A glutamate sits on a helix of our target, a 2-haloalkanoic acid dehalogenase from Halobacteria, placing a negative charge beside a patch of alanines and a valine.

Here is the target: MYPHPMTVNAVVFDLDETLAVTTRDRGTLIAEATAVAGGDPIEYATYQDTHHETVTSETRAPIFAAVIDDETVDPGAVADTYRQAVNDALVPVEGATDLLAHLTNGAGYRVGVLTDGPVRAQRSKLDKLGWEEYLDASVVTGALETRKPDPIAFEAILDDLGVGPSEAVYVGDKPEVDVAGAKDAGMAAVQVLYPGGPELHPRADAAIDRDKLRTDLLDVLEEL

And here is our starting minibinder, 63 residues long: MPAFFFDPEKMTLAELNAIFILIYLAIMDEVDDPEERDRLMERFIEALAEFKERHRQRQERGQ

The two are predicted to dock like this:
Amino acid sequence: MYPHPMTVNAVVFDLDETLAVTTRDRGTLIAEATAVAGGDPIEYATYQDTHHETVTSETRAPIFAAVIDDETVDPGAVADTYRQAVNDALVPVEGATDLLAHLTNGAGYRVGVLTDGPVRAQRSKLDKLGWEEYLDASVVTGALETRKPDPIAFEAILDDLGVGPSEAVYVGDKPEVDVAGAKDAGMAAVQVLYPGGPELHPRADAAIDRDKLRTDLLDVLEEL
Amino acid sequence: MPAFFFDPEKMTLAELNAIFILIYLAIMDEVDDPEERDRLMERFIEALAEFKERHRQRQERGQ
Repeated sequence: MYPHPMTVNAVVFDLDETLAVTTRDRGTLIAEATAVAGGDPIEYATYQDTHHETVTSETRAPIFAAVIDDETVDPGAVADTYRQAVNDALVPVEGATDLLAHLTNGAGYRVGVLTDGPVRAQRSKLDKLGWEEYLDASVVTGALETRKPDPIAFEAILDDLGVGPSEAVYVGDKPEVDVAGAKDAGMAAVQVLYPGGPELHPRADAAIDRDKLRTDLLDVLEEL
Repeated sequence: MPAFFFDPEKMTLAELNAIFILIYLAIMDEVDDPEERDRLMERFIEALAEFKERHRQRQERGQ
């Protein structure tokens, strides 16, 4: 290890706020989905607290079941409606699709996604964006008994990519979940920054502006 | 669409909610202009709330 510089053979991305964003406010989308299913609005913060406590799940239905106290409202219908509304609002970060294609086809990296959330929720995003063909592996933590920043989540994607942590770079926006998590797992960490986003974590090996994702990440990968 | 006659006056709120979800999703699929879609959605949600309130009141009187 010491006699050789680090060689990066894999790049692993977070999905939400890193490669893709929504063009509509998540709180608005939850309110719409709940209203058409017959419920009263729920606060986004209440949803987020329950989401954080829900680890293994196929859909968002258990989360909505926990926060909706109206027996006439079907939490499965809310979850399906919200999933479709989120996917409708979902767009790639500028240059993200071209970046994924370049990394896997042109530059010869192993490319992966590690994302927190229910299995169908996150898989449907990848399907909507047409990105599964660019990924050598993807892990959605709803299929695991844990989530980021637990090292087990990072180990899962590294195992699927067939690489060790010292050969891989994790790219994400969240200081503790993504940056500290990846560093604790033995990976290099690149933090994605954007206006109104989280502050830079001191353990990040590099930081890039999200609106320059494609060019800035490629430059960072050459310098590592 | 199914071949059924749809009669909102004779449906429960739960049955109507299933239809309203389909309309919500159809607006997302069929309206290409995002600004027009947002405006239509806002009006739909407002009209939906008013319709559900009137429907609830009629059901209570008719029950």

Every structure and binding effect here is computed, not measured, and may be mistaken.

That glutamate is Glu32. From the binder's first helix, Tyr24 hydrogen-bonds to it while lying against the target's Val36, Thr81 and Ala85. The binder's Ile21, Leu25, Met28 and Leu48 add nonpolar contacts, and its Asn17 and Lys52 hydrogen-bond to the target's backbone. Each mutant is made from, and compared with, the best so far, which we call the working design.

## Mutant 1: L25F, D38N

L25F with D38N scores about level with the start. The binder's Leu25 meets the target's Gln84, and phenylalanine reaches Thr81 and Ala85 too. Binder residue 38 only grazes the target's Arg24 either way. The broader contact brings no evident gain, so we keep neither mutation.

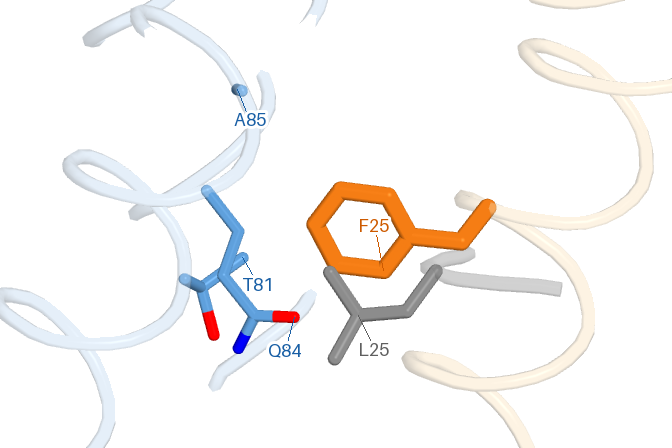
L25F, with the old side chain gray, the new one orange, and the target's Thr81, Gln84 and Ala85 blue. In every panel, a dashed line is a polar contact in that particular model; the description keeps to bonds found in a majority of the models.

## Mutant 2: L25D, D38K

With L25D and D38K, the mutant scores below the start. It has no reliable predicted placement, so we can only infer why: aspartate removes a nonpolar surface from the target's Gln84, and lysine may repel the target's Arg24.

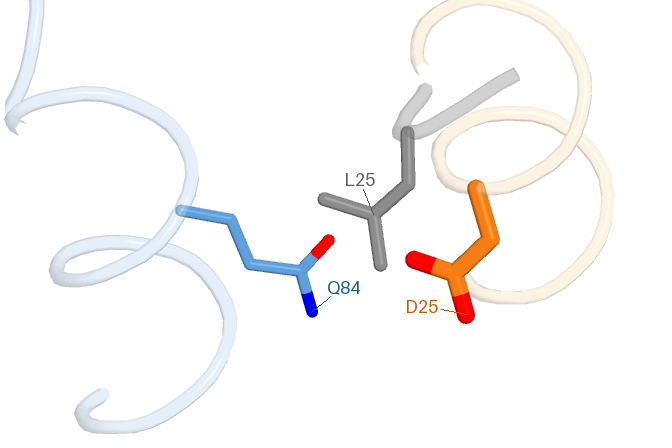
L25D beside the target's Gln84.

## Mutant 3: M28L

M28L alone scores above the start and becomes our working design. Methionine touches the target's Ala85 and Asp88, whereas leucine keeps only Ala85. The contacts don't explain the gain, though a less flexible side chain may settle more easily against that alanine.

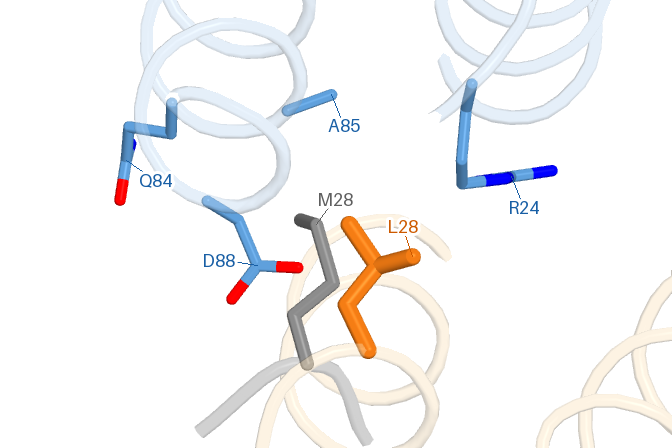
M28L among the target's Arg24, Gln84, Ala85 and Asp88.

## Mutant 4: R37K, M41L

R37K and M41L together score above the working design, and both stay. On the binder's second helix, Arg37 sits near the target's Arg24, positive against positive, while Lys37 forms a salt bridge with the target's Asp88. Leu41 touches the target's Glu32 more lightly than methionine does. Meanwhile, binder Asp38 pairs with target Arg24, and binder Leu28 reaches target Asp88. Better charge matching is plausible, but we cannot separate the mutations.

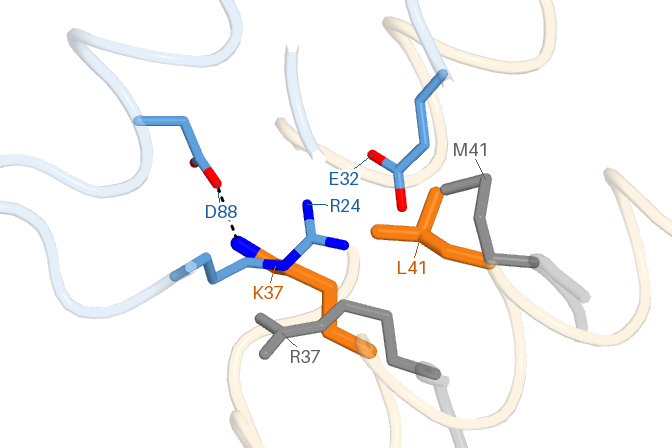
R37K and M41L with the target's Arg24, Glu32 and Asp88.

## Mutant 5: N17I, F20I

The pair N17I and F20I scores far below the working design, and its position on the target is uncertain. Isoleucine's side chain cannot replace the hydrogen bond from binder Asn17 to the backbone of target Ala37. Losing the binder's Phe20 ring against the target's Val36 may also matter.

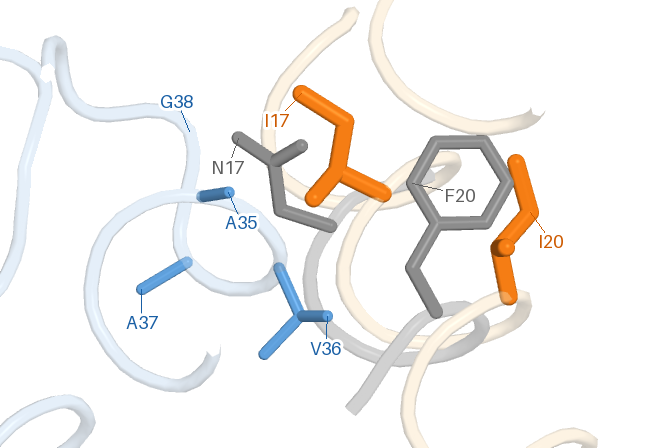
N17I and F20I, overlaid on the earlier pose, near the target's Val36 and Ala37.

## Mutant 6: Y24F, K37H

Combine Y24F with K37H, and the mutant scores far below the working design. No dependable complex emerges. Phenylalanine lacks the hydroxyl that bonds to the target's Glu32, and mostly neutral histidine is a poor salt-bridge partner for the target's Asp88. Either could be responsible.

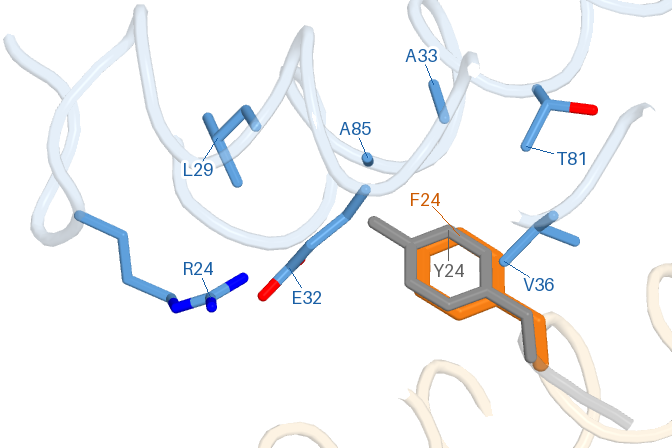
Y24F with the target's Glu32, Val36, Thr81 and Ala85.

## Mutant 7: K10G, L48M

K10G plus L48M scores above the working design, so we carry both forward. Binder residue 10, in a loop, makes no lasting target contact, and Met48 covers the target's Ala35 and Val36 just as leucine does. Elsewhere, the binder's Pro34 and Lys37 gain contact with the target's Thr23 and Arg24, respectively, although binder Asp38 nears the similarly charged target Glu32. The binder may settle differently, but the cause is unclear.

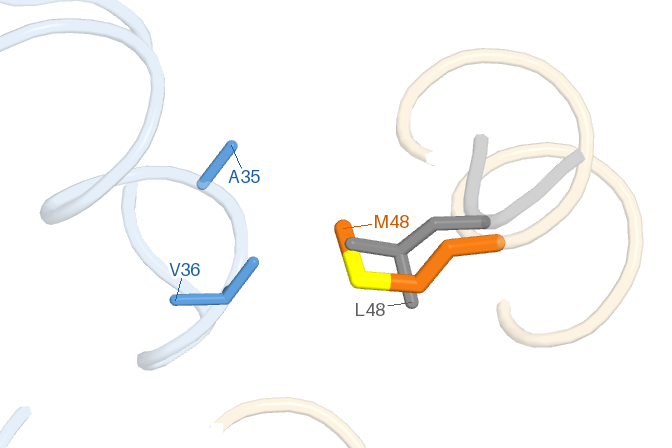
L48M beside the target's Ala35 and Val36.

## Mutant 8: L25F, K37Q

L25F returns with K37Q and scores far below the working design. Binder Phe25 again spans the target's Thr81, Gln84 and Ala85, but glutamine loses the salt bridge to Asp88. The binder's Leu28, Pro34 and Leu41 also lose contacts. Since L25F is tolerated in our first mutant, suspicion falls on K37Q, without proof.

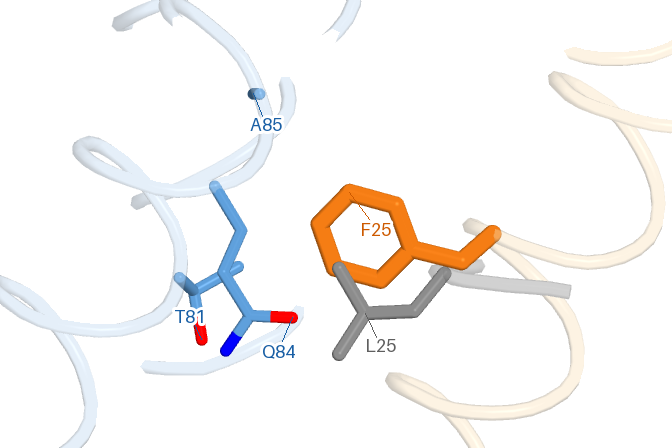
L25F against the target's Thr81, Gln84 and Ala85.

## Mutant 9: M48A, K52R

With M48A and K52R, the mutant scores about the same, and the working design stands. Alanine gives up methionine's contact with the target's Ala35 and Val36. Arginine keeps lysine's hydrogen bond to the Ala35 backbone and also touches the target's Gly38. Perhaps loss and gain cancel.

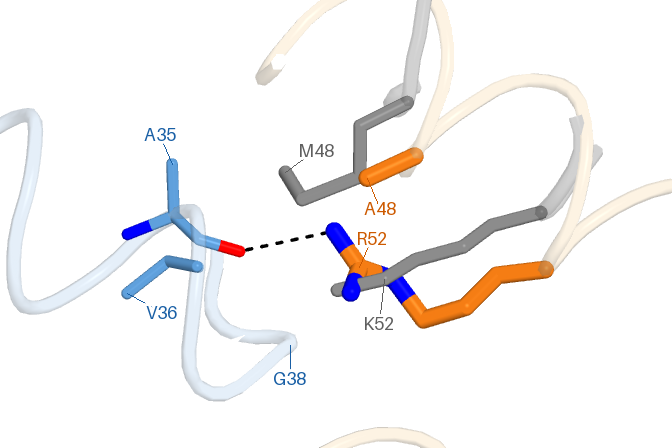
K52R and M48A with the target's Ala35, Val36 and Gly38.

## Mutant 10: N17A, L41Y

N17A and L41Y score far below the working design, leaving the binder's placement unresolved. Alanine, like isoleucine earlier, cannot make asparagine's bond to the target's Ala37 backbone. Tyrosine may also be too bulky where the binder's Leu41 now rests against the target's Glu32.

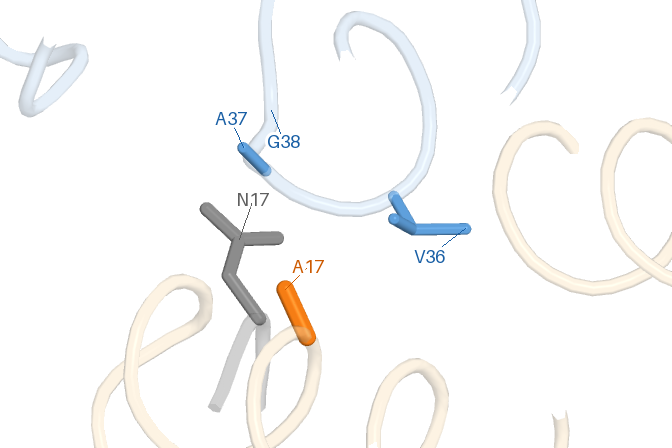
N17A, overlaid on the earlier pose, near the target's Val36, Ala37 and Gly38.

## Mutant 11: L41Y, K52I

Paired with K52I, L41Y again scores far below the working design, with no trustworthy arrangement. Crowding by tyrosine would fit both results. However, isoleucine also removes lysine's bond to the target's Ala35 backbone, so neither mutant isolates the tyrosine.

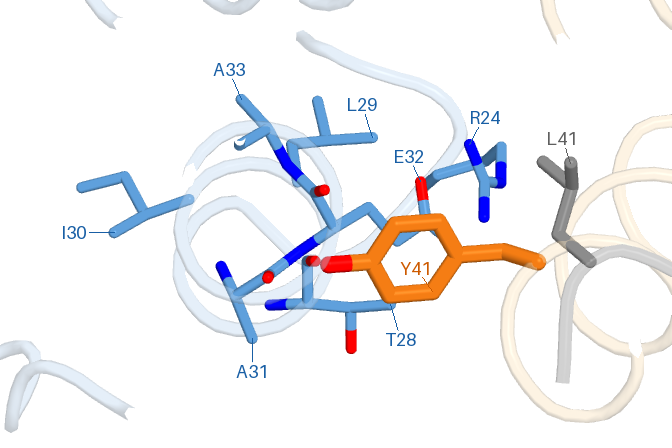
L41Y, overlaid on the earlier pose, near the target's Arg24, Thr28 and Glu32.

## Mutant 12: L28K, K37E

The mutant carrying L28K and K37E scores far below the working design. Lacking a reliable complex, we reason from chemistry. Lysine puts a charge where leucine meets the target's nonpolar Ala85, and glutamate would face the target's Asp88 with repulsion in place of a salt bridge.

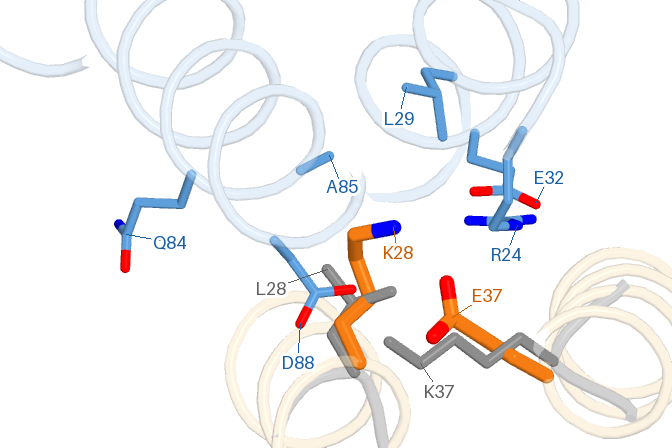
L28K and K37E, overlaid on the earlier pose, with the target's Arg24, Ala85 and Asp88.

## Mutant 13: Y24L

On its own, Y24L scores far below the working design, and the binder finds no convincing position. Here we can blame one mutation. Leucine offers neither a hydroxyl for the target's Glu32 nor a broad ring to span its Val36, Thr81 and Ala85. Hydrophobicity alone seems insufficient.

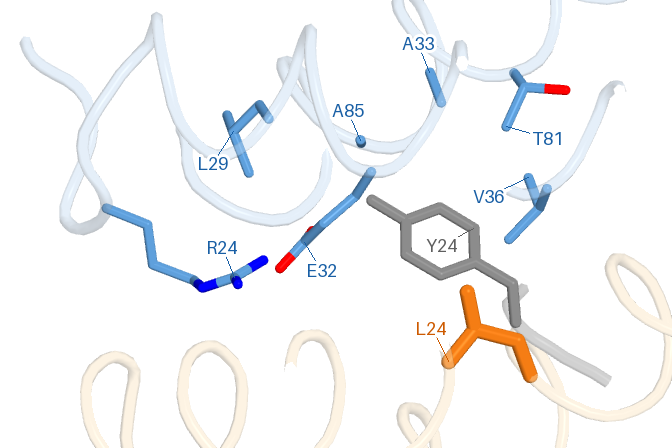
Y24L, overlaid on the earlier pose, with the target's Glu32, Val36, Thr81 and Ala85.

## Mutant 14: I21V, M48A

Together, I21V and M48A score far below the working design. Valine keeps isoleucine's contacts with the target's Val36 and Ala37 and adds Thr81, while alanine lets go of Ala35 and Val36. Farther off, binder Pro34 and Lys37 lose their contacts with target Thr23 and Arg24. Shrinking two side chains around the same valine may tilt the binder.

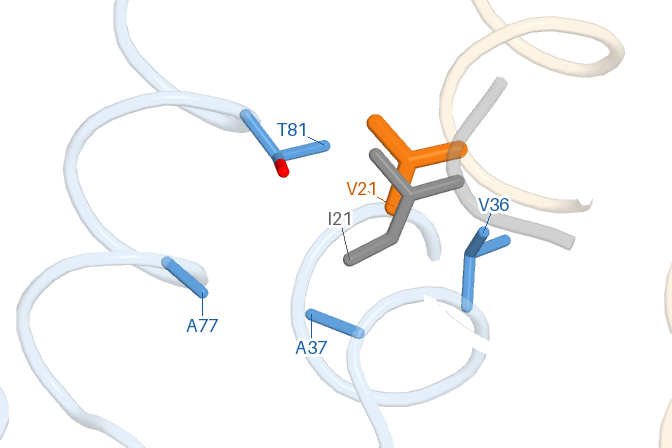
I21V among the target's Val36, Ala37, Ala77 and Thr81.

## Mutant 15: I21V, L28F

I21V with L28F also scores far below the working design. Valine adds the target's Ala77 and Thr81, and phenylalanine trades Ala85 for Gln84 and Asp88. Binder Lys52 gains a bond to the target's Val36 backbone, but binder Asn17 loses its backbone bond, and Tyr24 and Pro34 leave the target's Ala85 and Thr23. Either mutation might displace the helix.

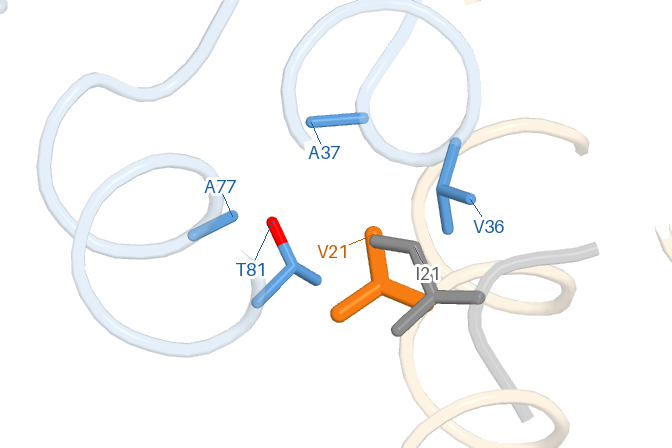
I21V beside the target's Val36, Ala37, Ala77 and Thr81.

## What this target wants

Our best design is mutant 7, which carries K10G, M28L, R37K, M41L and L48M. It scores far above the start, with a confidently predicted interface.

Here is its sequence: MPAFFFDPEGMTLAELNAIFILIYLAILDEVDDPEEKDRLLERFIEAMAEFKERHRQRQERGQ

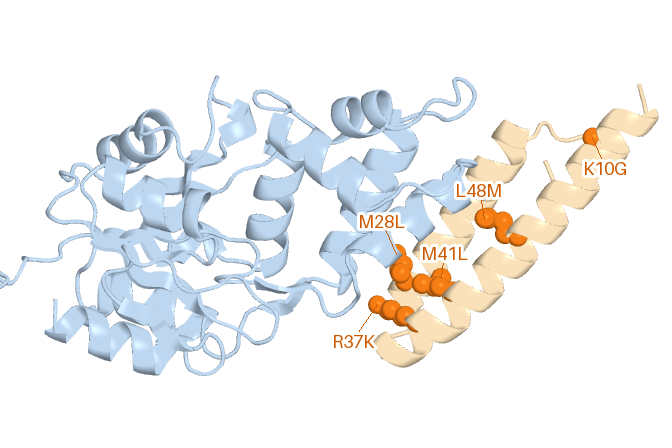
The final complex, with the target pale blue, the binder pale orange, and side chains that differ from the start as orange spheres.

The predictions favor a tyrosine at binder position 24, bonding to the target's Glu32 and covering the nonpolar patch beside it. Around it, they favor medium-sized hydrophobic side chains: the binder's Ile21, Leu25, Leu28, Leu41, Ile45 and Met48. At one end, the binder's Asn17 and Lys52 supply hydrogen bonds to the target's backbone. At the other, its Lys37 and Asp38 complement the target's Asp88 and Arg24.

They argue against replacing that tyrosine and, on evidence from paired mutations, against removing the backbone bonds, neutralizing or reversing Lys37, putting charges at binder positions 25 or 28, placing rings at 28 or 41, or shortening Ile21. Extra contact alone does not promise better predicted binding, especially when it costs a hydrogen bond or a salt bridge.